# Designing a minibinder for an Actinomadura DUF3027 protein

The starting design is a 65-residue minibinder that lays a strand and a helix against a DUF3027 domain-containing protein from Actinomadura.

Target sequence: MSFAAPRHARTTADEPMPTGERRSFLNELDAAVRRHGGMSCGVVPREGSPVLLVINAEVPRRSVEVSADFVDRCWWFTWAESGATIGTVDDVDGVADVVGRAVGVQRWVRP

Starting binder: RRRYRDIEIIARYRNDGREEEVTFSAIFPSNARNFLPFIRALLRYLREYLGRDFRLEFRRREVEV

Predicted starting complex, target first:
Amino acid sequence: MSFAAPRHARTTADEPMPTGERRSFLNELDAAVRRHGGMSCGVVPREGSPVLLVINAEVPRRSVEVSADFVDRCWWFTWAESGATIGTVDDVDGVADVVGRAVGVQRWVRP
Amino acid sequence: RRRYRDIEIIARYRNDGREEEVTFSAIFPSNARNFLPFIRALLRYLREYLGRDFRLEFRRREVEV
């Protein structure tokens, strides 16, 4: 046996998803937020974990932080401050809409 | 046609011995008066998240043709 399969997919149902997946989900949300307009965002480190910082471009004092967490056997976007769920990672555009409203974006979108 | 100014701000910082970057962009209407307030706020955020050791690069792009 010259090597063990390095990716045995040994991640069991007992284990949380890898942190690399958290960043990947946040990158997808970042792209959706950028398409929404009126916001500026970026994935930044907070206490060793990535979060998406979303800033109202017109009222920059308004911002929110979004995390991605494994909750109740699936991945959710959550408000980083409270841990409350926003929506599943499968509904990226719906979450981006919620985030826009939460940060107080007045509607203007790219044509 | 609408006219907008796209400003790209790239923050480069060290994380765990590696240089990493994050890009913030913001689109302003022409004659934007929010640029300086936005930059000030962004710097405060970046200091909070990235600490003292980061560098900024600004790129201006005209996104309207």

On the binder's second strand, Phe24 rests against target Cys41, Gly42, Val44, Leu53 and Ile55, while Thr23 and Ser25 hydrogen-bond to target Arg34. The binder's helix presents Phe38, Ala41, Tyr45 and Tyr49 to a surface running from target Pro60 to Val44.

All structures and effects here are model predictions, untested by experiment. Each design is made from and compared with the template, the best design so far. Changes always refer to the binder.

## The helix face and neighboring strand

What do Val22Glu on the second strand and Phe38Leu, Ala41Thr and Tyr49Trp on the helix do together?

Prediction: A large loss in affinity. Glu22 trades packing on target Gly42 and Val44 for a salt bridge to Arg23. Leu38 no longer reaches target Ala57, and Trp49 loses the hydrogen bond to target Glu65. Although Thr41 bonds to the target's Pro60 backbone, the binder shifts and Phe24 leaves target Leu53 and Ile55. The new polar contacts apparently cannot repay the lost packing.

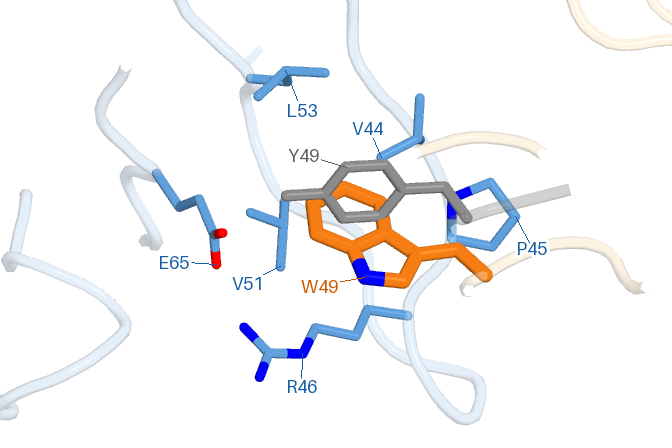
Tyr49Trp near target Val44, Arg46, Leu53 and Glu65, with the old side chain gray, the new one orange and target residues blue. These views use one predicted model apiece and draw its polar contacts as dashes; the text follows the consensus of the predictions, so the two can differ.

How does the binder fare with Ala26Leu, Ala41Phe, Leu42Lys and Glu48Ala?

Prediction: Affinity is expected to fall sharply, and no reliable binding arrangement emerges. Ala41 sits against target Pro60, where phenylalanine may be too bulky, and Lys42 brings charge near target Ile55. Neither effect is isolated.

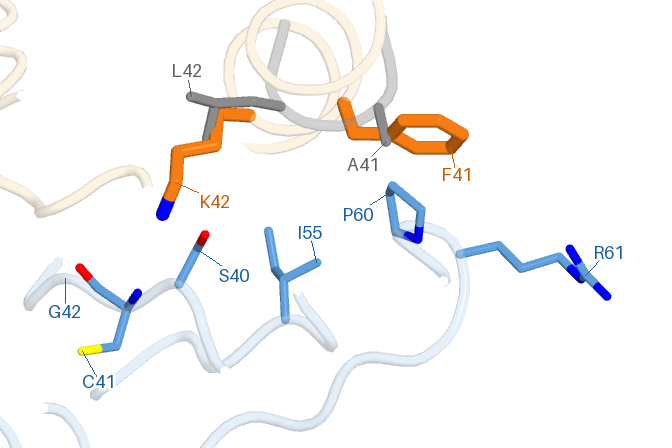
Leu42Lys and Ala41Phe near target Ser40, Ile55 and Pro60.

What about reversing a charge on the helix with Glu48Lys?

Prediction: Binding is essentially unchanged. Glu48 has no lasting target contact, whereas lysine forms a salt bridge with target Glu65. Exposed ion pairs often add little because water competes for both charges, which may apply here. The template keeps Glu48.

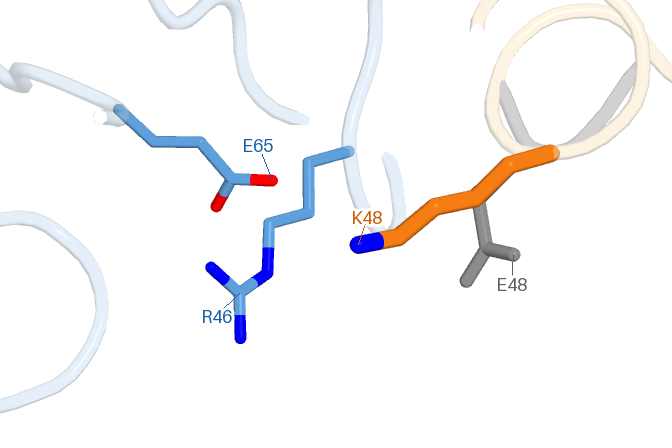
Glu48Lys beside target Arg46 and Glu65.

What follows from combining Phe24Gln, Phe28Val, Leu42Ile and Tyr45Gln?

Prediction: Binding is greatly reduced, with no dependable placement on the target. Both aromatic rings that cover target Leu53 and Ile55 give way to polar glutamines. That is a likelier cause than the changes at 28 and 42, which only graze the target.

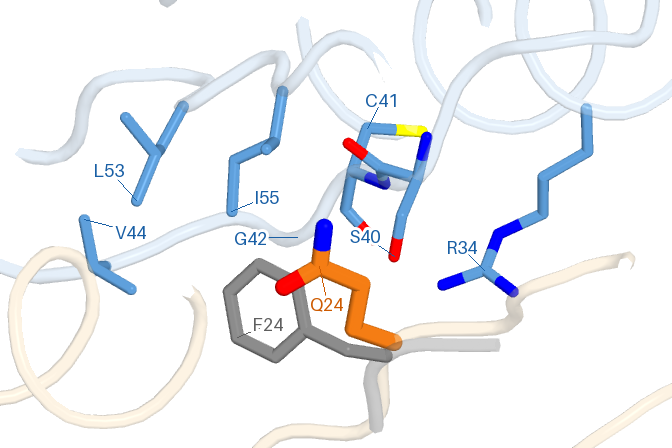
Phe24Gln, overlaid on the template's pose, near target Gly42, Val44, Leu53 and Ile55.

What does Tyr45Leu do alone?

Prediction: This change is expected to reduce affinity. Leucine still packs on target Leu53 and Ile55, but loses tyrosine's hydrogen bonds to target Ser63 and the backbone of Pro60 and Arg61. Binder Phe24 also loses target Ile55. The site seems to favor a long ring with a polar tip over hydrophobicity alone.

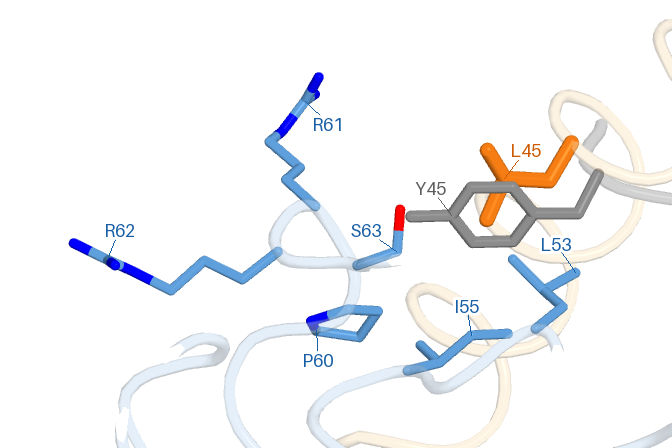
Tyr45Leu among target Leu53, Ile55, Pro60, Arg61 and Ser63.

How does Glu48Leu compare with the template?

Prediction: Affinity stays about level. Neither side chain holds a steady contact with the target, so the added hydrophobic surface has nothing to cover. Glu48 stays.

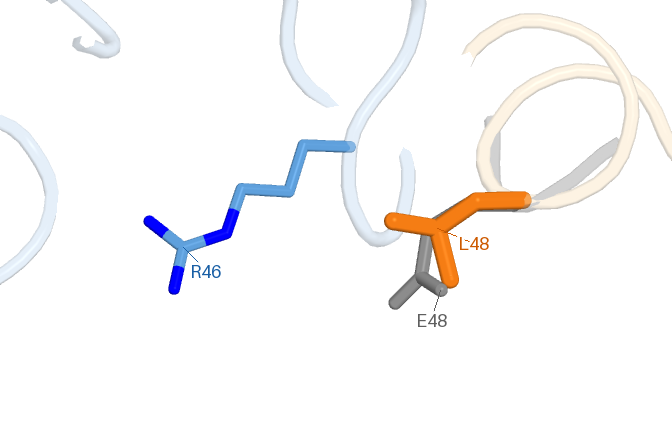
Glu48Leu near target Arg46.

## The second strand and its surroundings

What happens with Tyr4Val, Phe24Tyr, Phe28Ile and Tyr45Asn?

Prediction: A steep loss, leaving the binder's position uncertain. Asparagine is probably too short to replace Tyr45, and Tyr24 adds a hydroxyl to a largely apolar site. This combination cannot show whether Tyr24 alone would be tolerated.

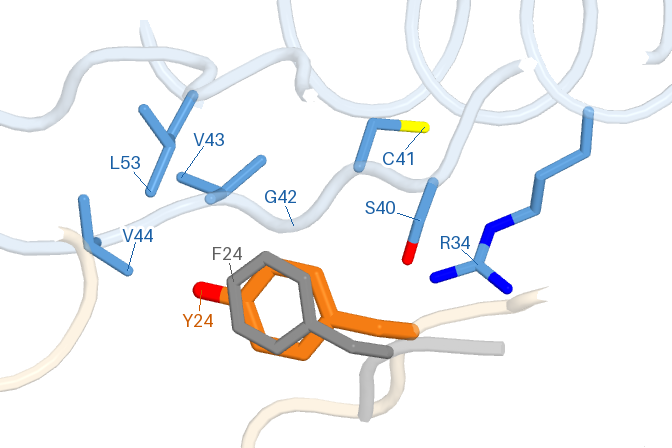
Phe24Tyr, overlaid on the template's pose, near target Cys41, Gly42, Val44 and Leu53.

What is the effect of Phe24Leu, Ala26Leu, Glu48Ala and Leu50Ala?

Prediction: Binding is much weaker, and no convincing complex forms. Leu24 lacks the broad ring that lies over target Gly42, Ala50 shortens the side chain touching target Pro45, and Leu26 may crowd target Ser40. Position 48, tolerant of lysine and leucine, is the least likely cause.

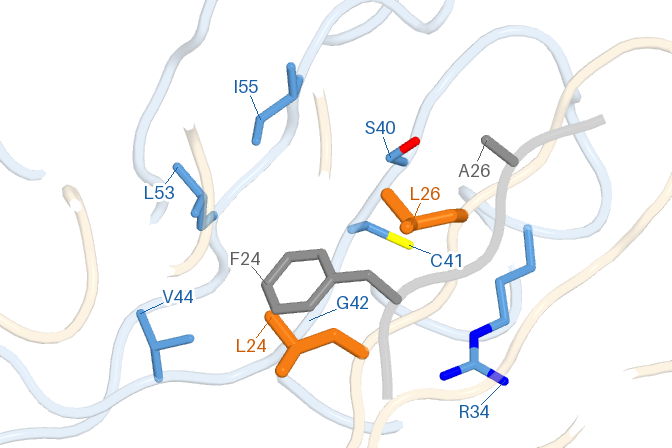
Phe24Leu and Ala26Leu near target Ser40, Gly42, Leu53 and Ile55.

How do Thr23Met, Phe24Asn, Ile27Met and Tyr49Met work out?

Prediction: The set is expected to reduce affinity severely, with no settled pose. Small, polar Asn24 seems a poor match for the hydrophobic patch, and Met49 cannot reproduce tyrosine's hydrogen bond to target Glu65. Their separate costs are unknown.

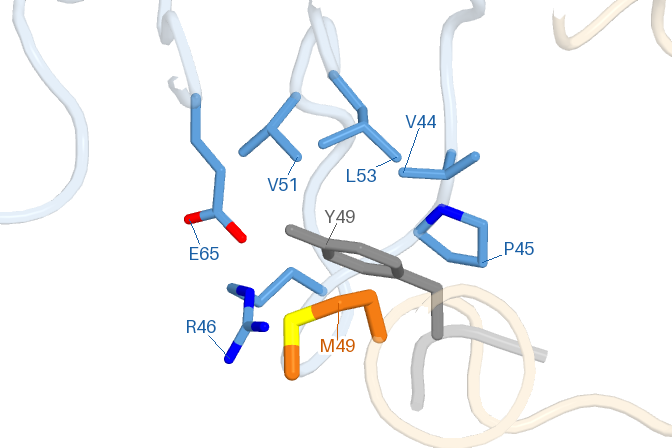
Tyr49Met, overlaid on the template's pose, near target Val44, Arg46, Leu53 and Glu65.

## The helix flank and the strands

What does the single helix change Leu42Arg do?

Prediction: It brings a large loss, and the binder no longer docks reliably. Leu42 only brushes target Ile55, so lost contacts do not explain this. Arginine may force charge into an apolar seam or disturb the binder's own core.

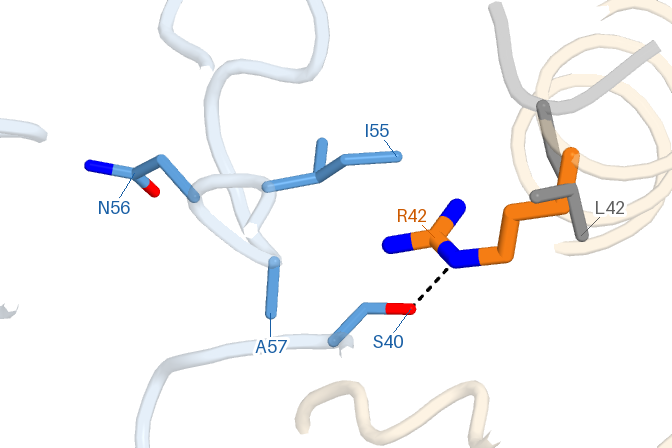
Leu42Arg near target Ser40, Ile55 and Ala57.

What about Arg2Gln, on the first strand?

Prediction: Binding is unchanged. Neither residue engages the target steadily, so this charge appears dispensable. The template retains Arg2.

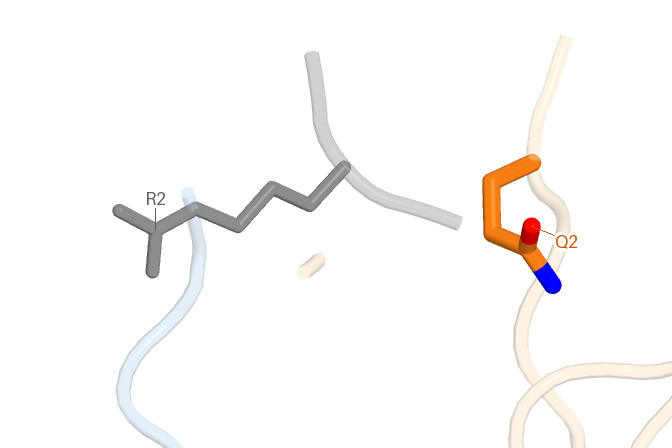
Arg2Gln, with the old binder overlaid on the new pose and no target residue near enough to draw.

What comes of Arg2Asn, Tyr13Val, Phe24Leu and Tyr45Ser?

Prediction: Affinity drops heavily, and the pose is unresolved. Tyr13, which rests on target Pro45, shrinks along with Phe24 and Tyr45. Removing these rings together probably leaves too little surface to hold the target.

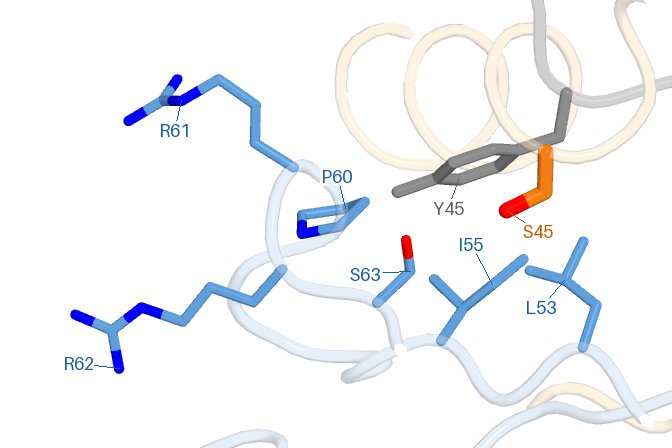
Tyr45Ser, overlaid on the template's pose, near target Leu53, Ile55, Pro60 and Ser63.

How does a design with Arg2Phe, Thr23Trp, Phe24Thr and Ala26His perform?

Prediction: Binding is strongly reduced. Trp23 takes over the patch Phe24 occupied, while Thr24 and His26 merely skim target Arg34. Binder Val22 loses target Gly42 and Val44, and Ser25 loses its bond to target Arg34. Filling the patch from the neighboring position seems to pull the strand out of register.

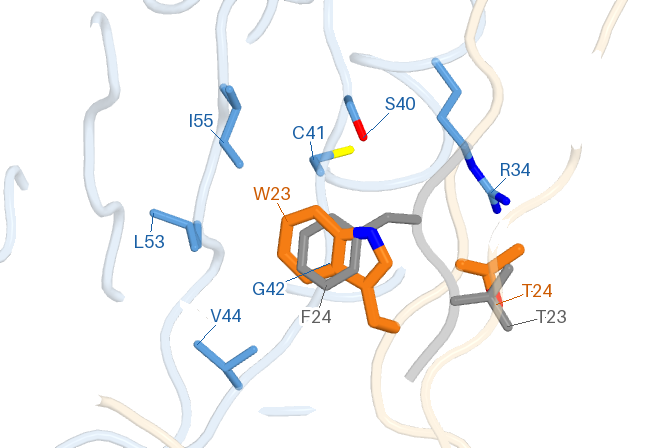
Phe24Thr and Thr23Trp near target Arg34, Gly42, Val44 and Ile55.

## Along the helix

What is the result of Tyr49His?

Prediction: This change is expected to enhance affinity. Histidine gives up packing on target Arg46, Leu53 and Glu65, but keeps the Val44 contact and the hydrogen bond to Glu65, and adds a bond to the target's Pro45 backbone. A compact ring with two nitrogens plausibly suits this polar edge better. This design becomes the template.

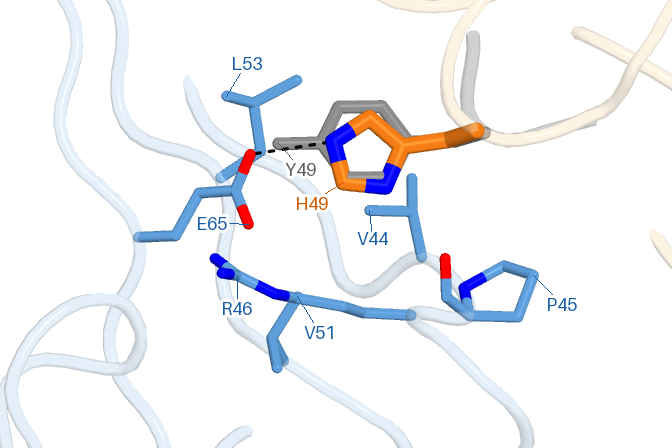
Tyr49His among target Val44, Pro45, Arg46 and Glu65.

What do Phe28Arg, Phe38Ile, Ala41Lys and Leu50Tyr do to this template?

Prediction: They cause a major loss. Lys41 hydrogen-bonds to target Ser63 and the Arg61 backbone, and Tyr50 to the target's Pro45 backbone. However, the binder shifts: Ile38 misses target Ser40, and both Phe24 and Tyr45 lose target Ile55. Extra hydrogen bonds again seem poor compensation for displaced packing.

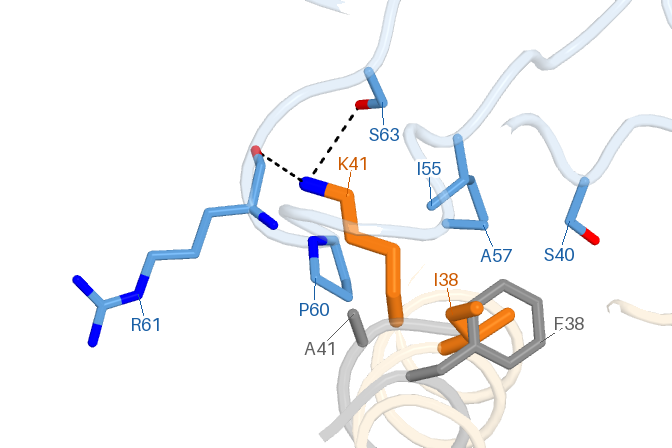
Phe38Ile and Ala41Lys near target Ile55, Pro60, Arg61 and Ser63.

Where do Val22Ala, Ala41Gly, Tyr45Leu and His49Met leave the design?

Prediction: Binding is reduced. Ala22 hardly reaches target Val44, and Gly41 loses target Pro60. Leu45 and Met49 pack against the target but lack their predecessors' hydrogen bonds. The result agrees with Tyr45Leu alone, though the other changes may contribute.

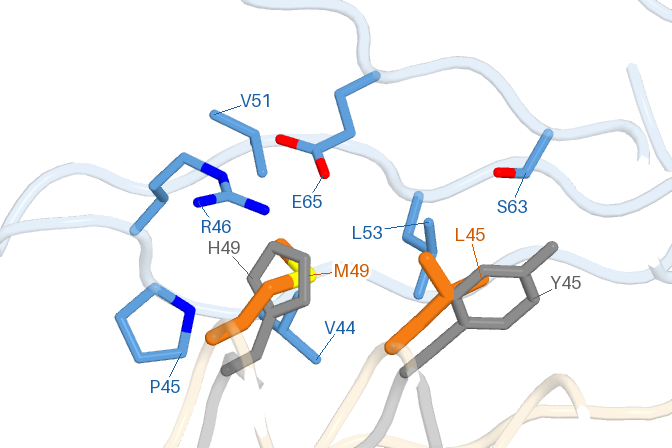
His49Met and Tyr45Leu near target Val44, Leu53, Ser63 and Glu65.

## Across strands and helix

What happens with Thr23Glu, Phe24Met, Ala26Lys and Arg44Glu?

Prediction: Affinity is expected to be far lower, with no trustworthy pose. Flexible methionine may not substitute for the flat Phe24 ring, and the new charges flanking it could unsettle the strand. Binder Arg44 only grazes target Arg61.

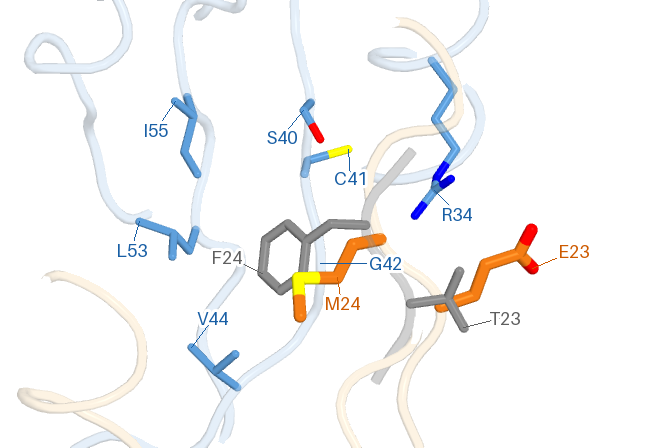
Phe24Met and Thr23Glu, overlaid on the template's pose, near target Arg34, Gly42 and Val44.

What is the effect of Ile10Val, Ser25Val, Asn34Lys and Ala41Val?

Prediction: A gain in affinity. Val41 extends its packing from target Pro60 to Arg61. Val25 loses the bond to target Arg34 but keeps the backbone bond to target Ser40, and valine favors strand structure. Lys34 drops a bond to the target's Ala57 backbone, and Val10 has no steady target contact. Elsewhere, binder Asp6 pairs with target Arg110 and binder Ile27 meets target Ala57, while Phe38 leaves target Ile55. No single change can be credited, and all four enter the template.

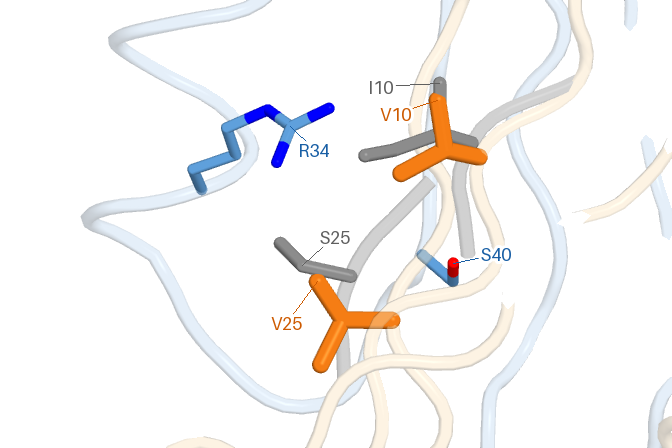
Ser25Val and Ile10Val, with target Arg34 and Ser40.

How does the binder respond to Tyr4Arg, Phe38Tyr, Val41Ala and Leu50Lys?

Prediction: Binding is greatly reduced, and no clear pose remains. Arg4 puts a positive charge where tyrosine lay against target Arg110, and Lys50 replaces an apolar contact with target Pro45. Tyr38 adds a hydroxyl, while Ala41 offers target Pro60 less surface. Any of these may contribute.

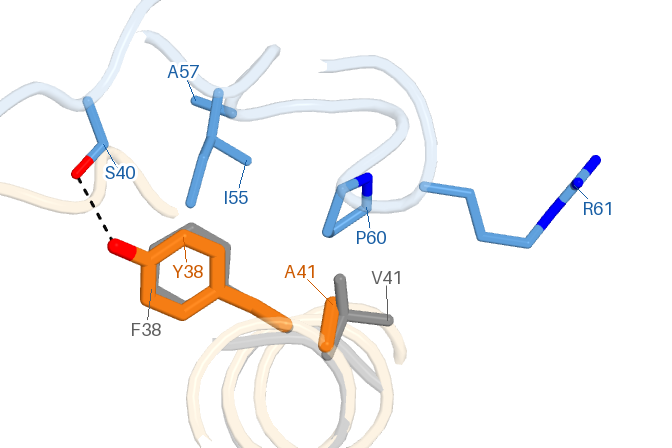
Phe38Tyr and Val41Ala near target Ser40, Ala57, Pro60 and Arg61.

## What this target wants

The best design carries Ile10Val, Ser25Val, Asn34Lys, Ala41Val and Tyr49His. Its predicted binding is greatly improved over the start, and its interface is modelled with confidence.

Final binder: RRRYRDIEIVARYRNDGREEEVTFVAIFPSNARKFLPFIRVLLRYLREHLGRDFRLEFRRREVEV

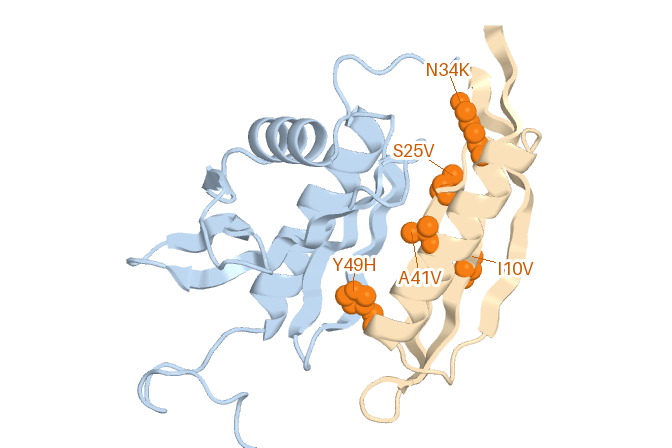
The final complex, with the target pale blue, the binder pale orange and side chains that differ from the start as orange spheres.

The predictions favor a binder strand held by backbone hydrogen bonds from positions 23 and 25 to target Arg34 and Ser40, with Val22 and Phe24 covering target Gly42 and Val44. Every design replacing Phe24 has much lower predicted affinity, although each also carries other changes.

On the helix, they favor Tyr45, which joins packing on target Leu53 and Ile55 with hydrogen bonding to Ser63, and His49, which links target Glu65 and the Pro45 backbone. Phe38 and a small apolar residue at 41 cover target Pro60. At the margins, binder Tyr13 and Leu50 meet target Pro45, Tyr4 and Asp6 meet target Arg110, and Ile27 meets target Ala57 and Trp108.

Positions 2 and 48 appear tolerant. The predictions argue against positive charge at 42, shrinking Tyr45, and adding polar contacts at the expense of packing on the target's hydrophobic patch.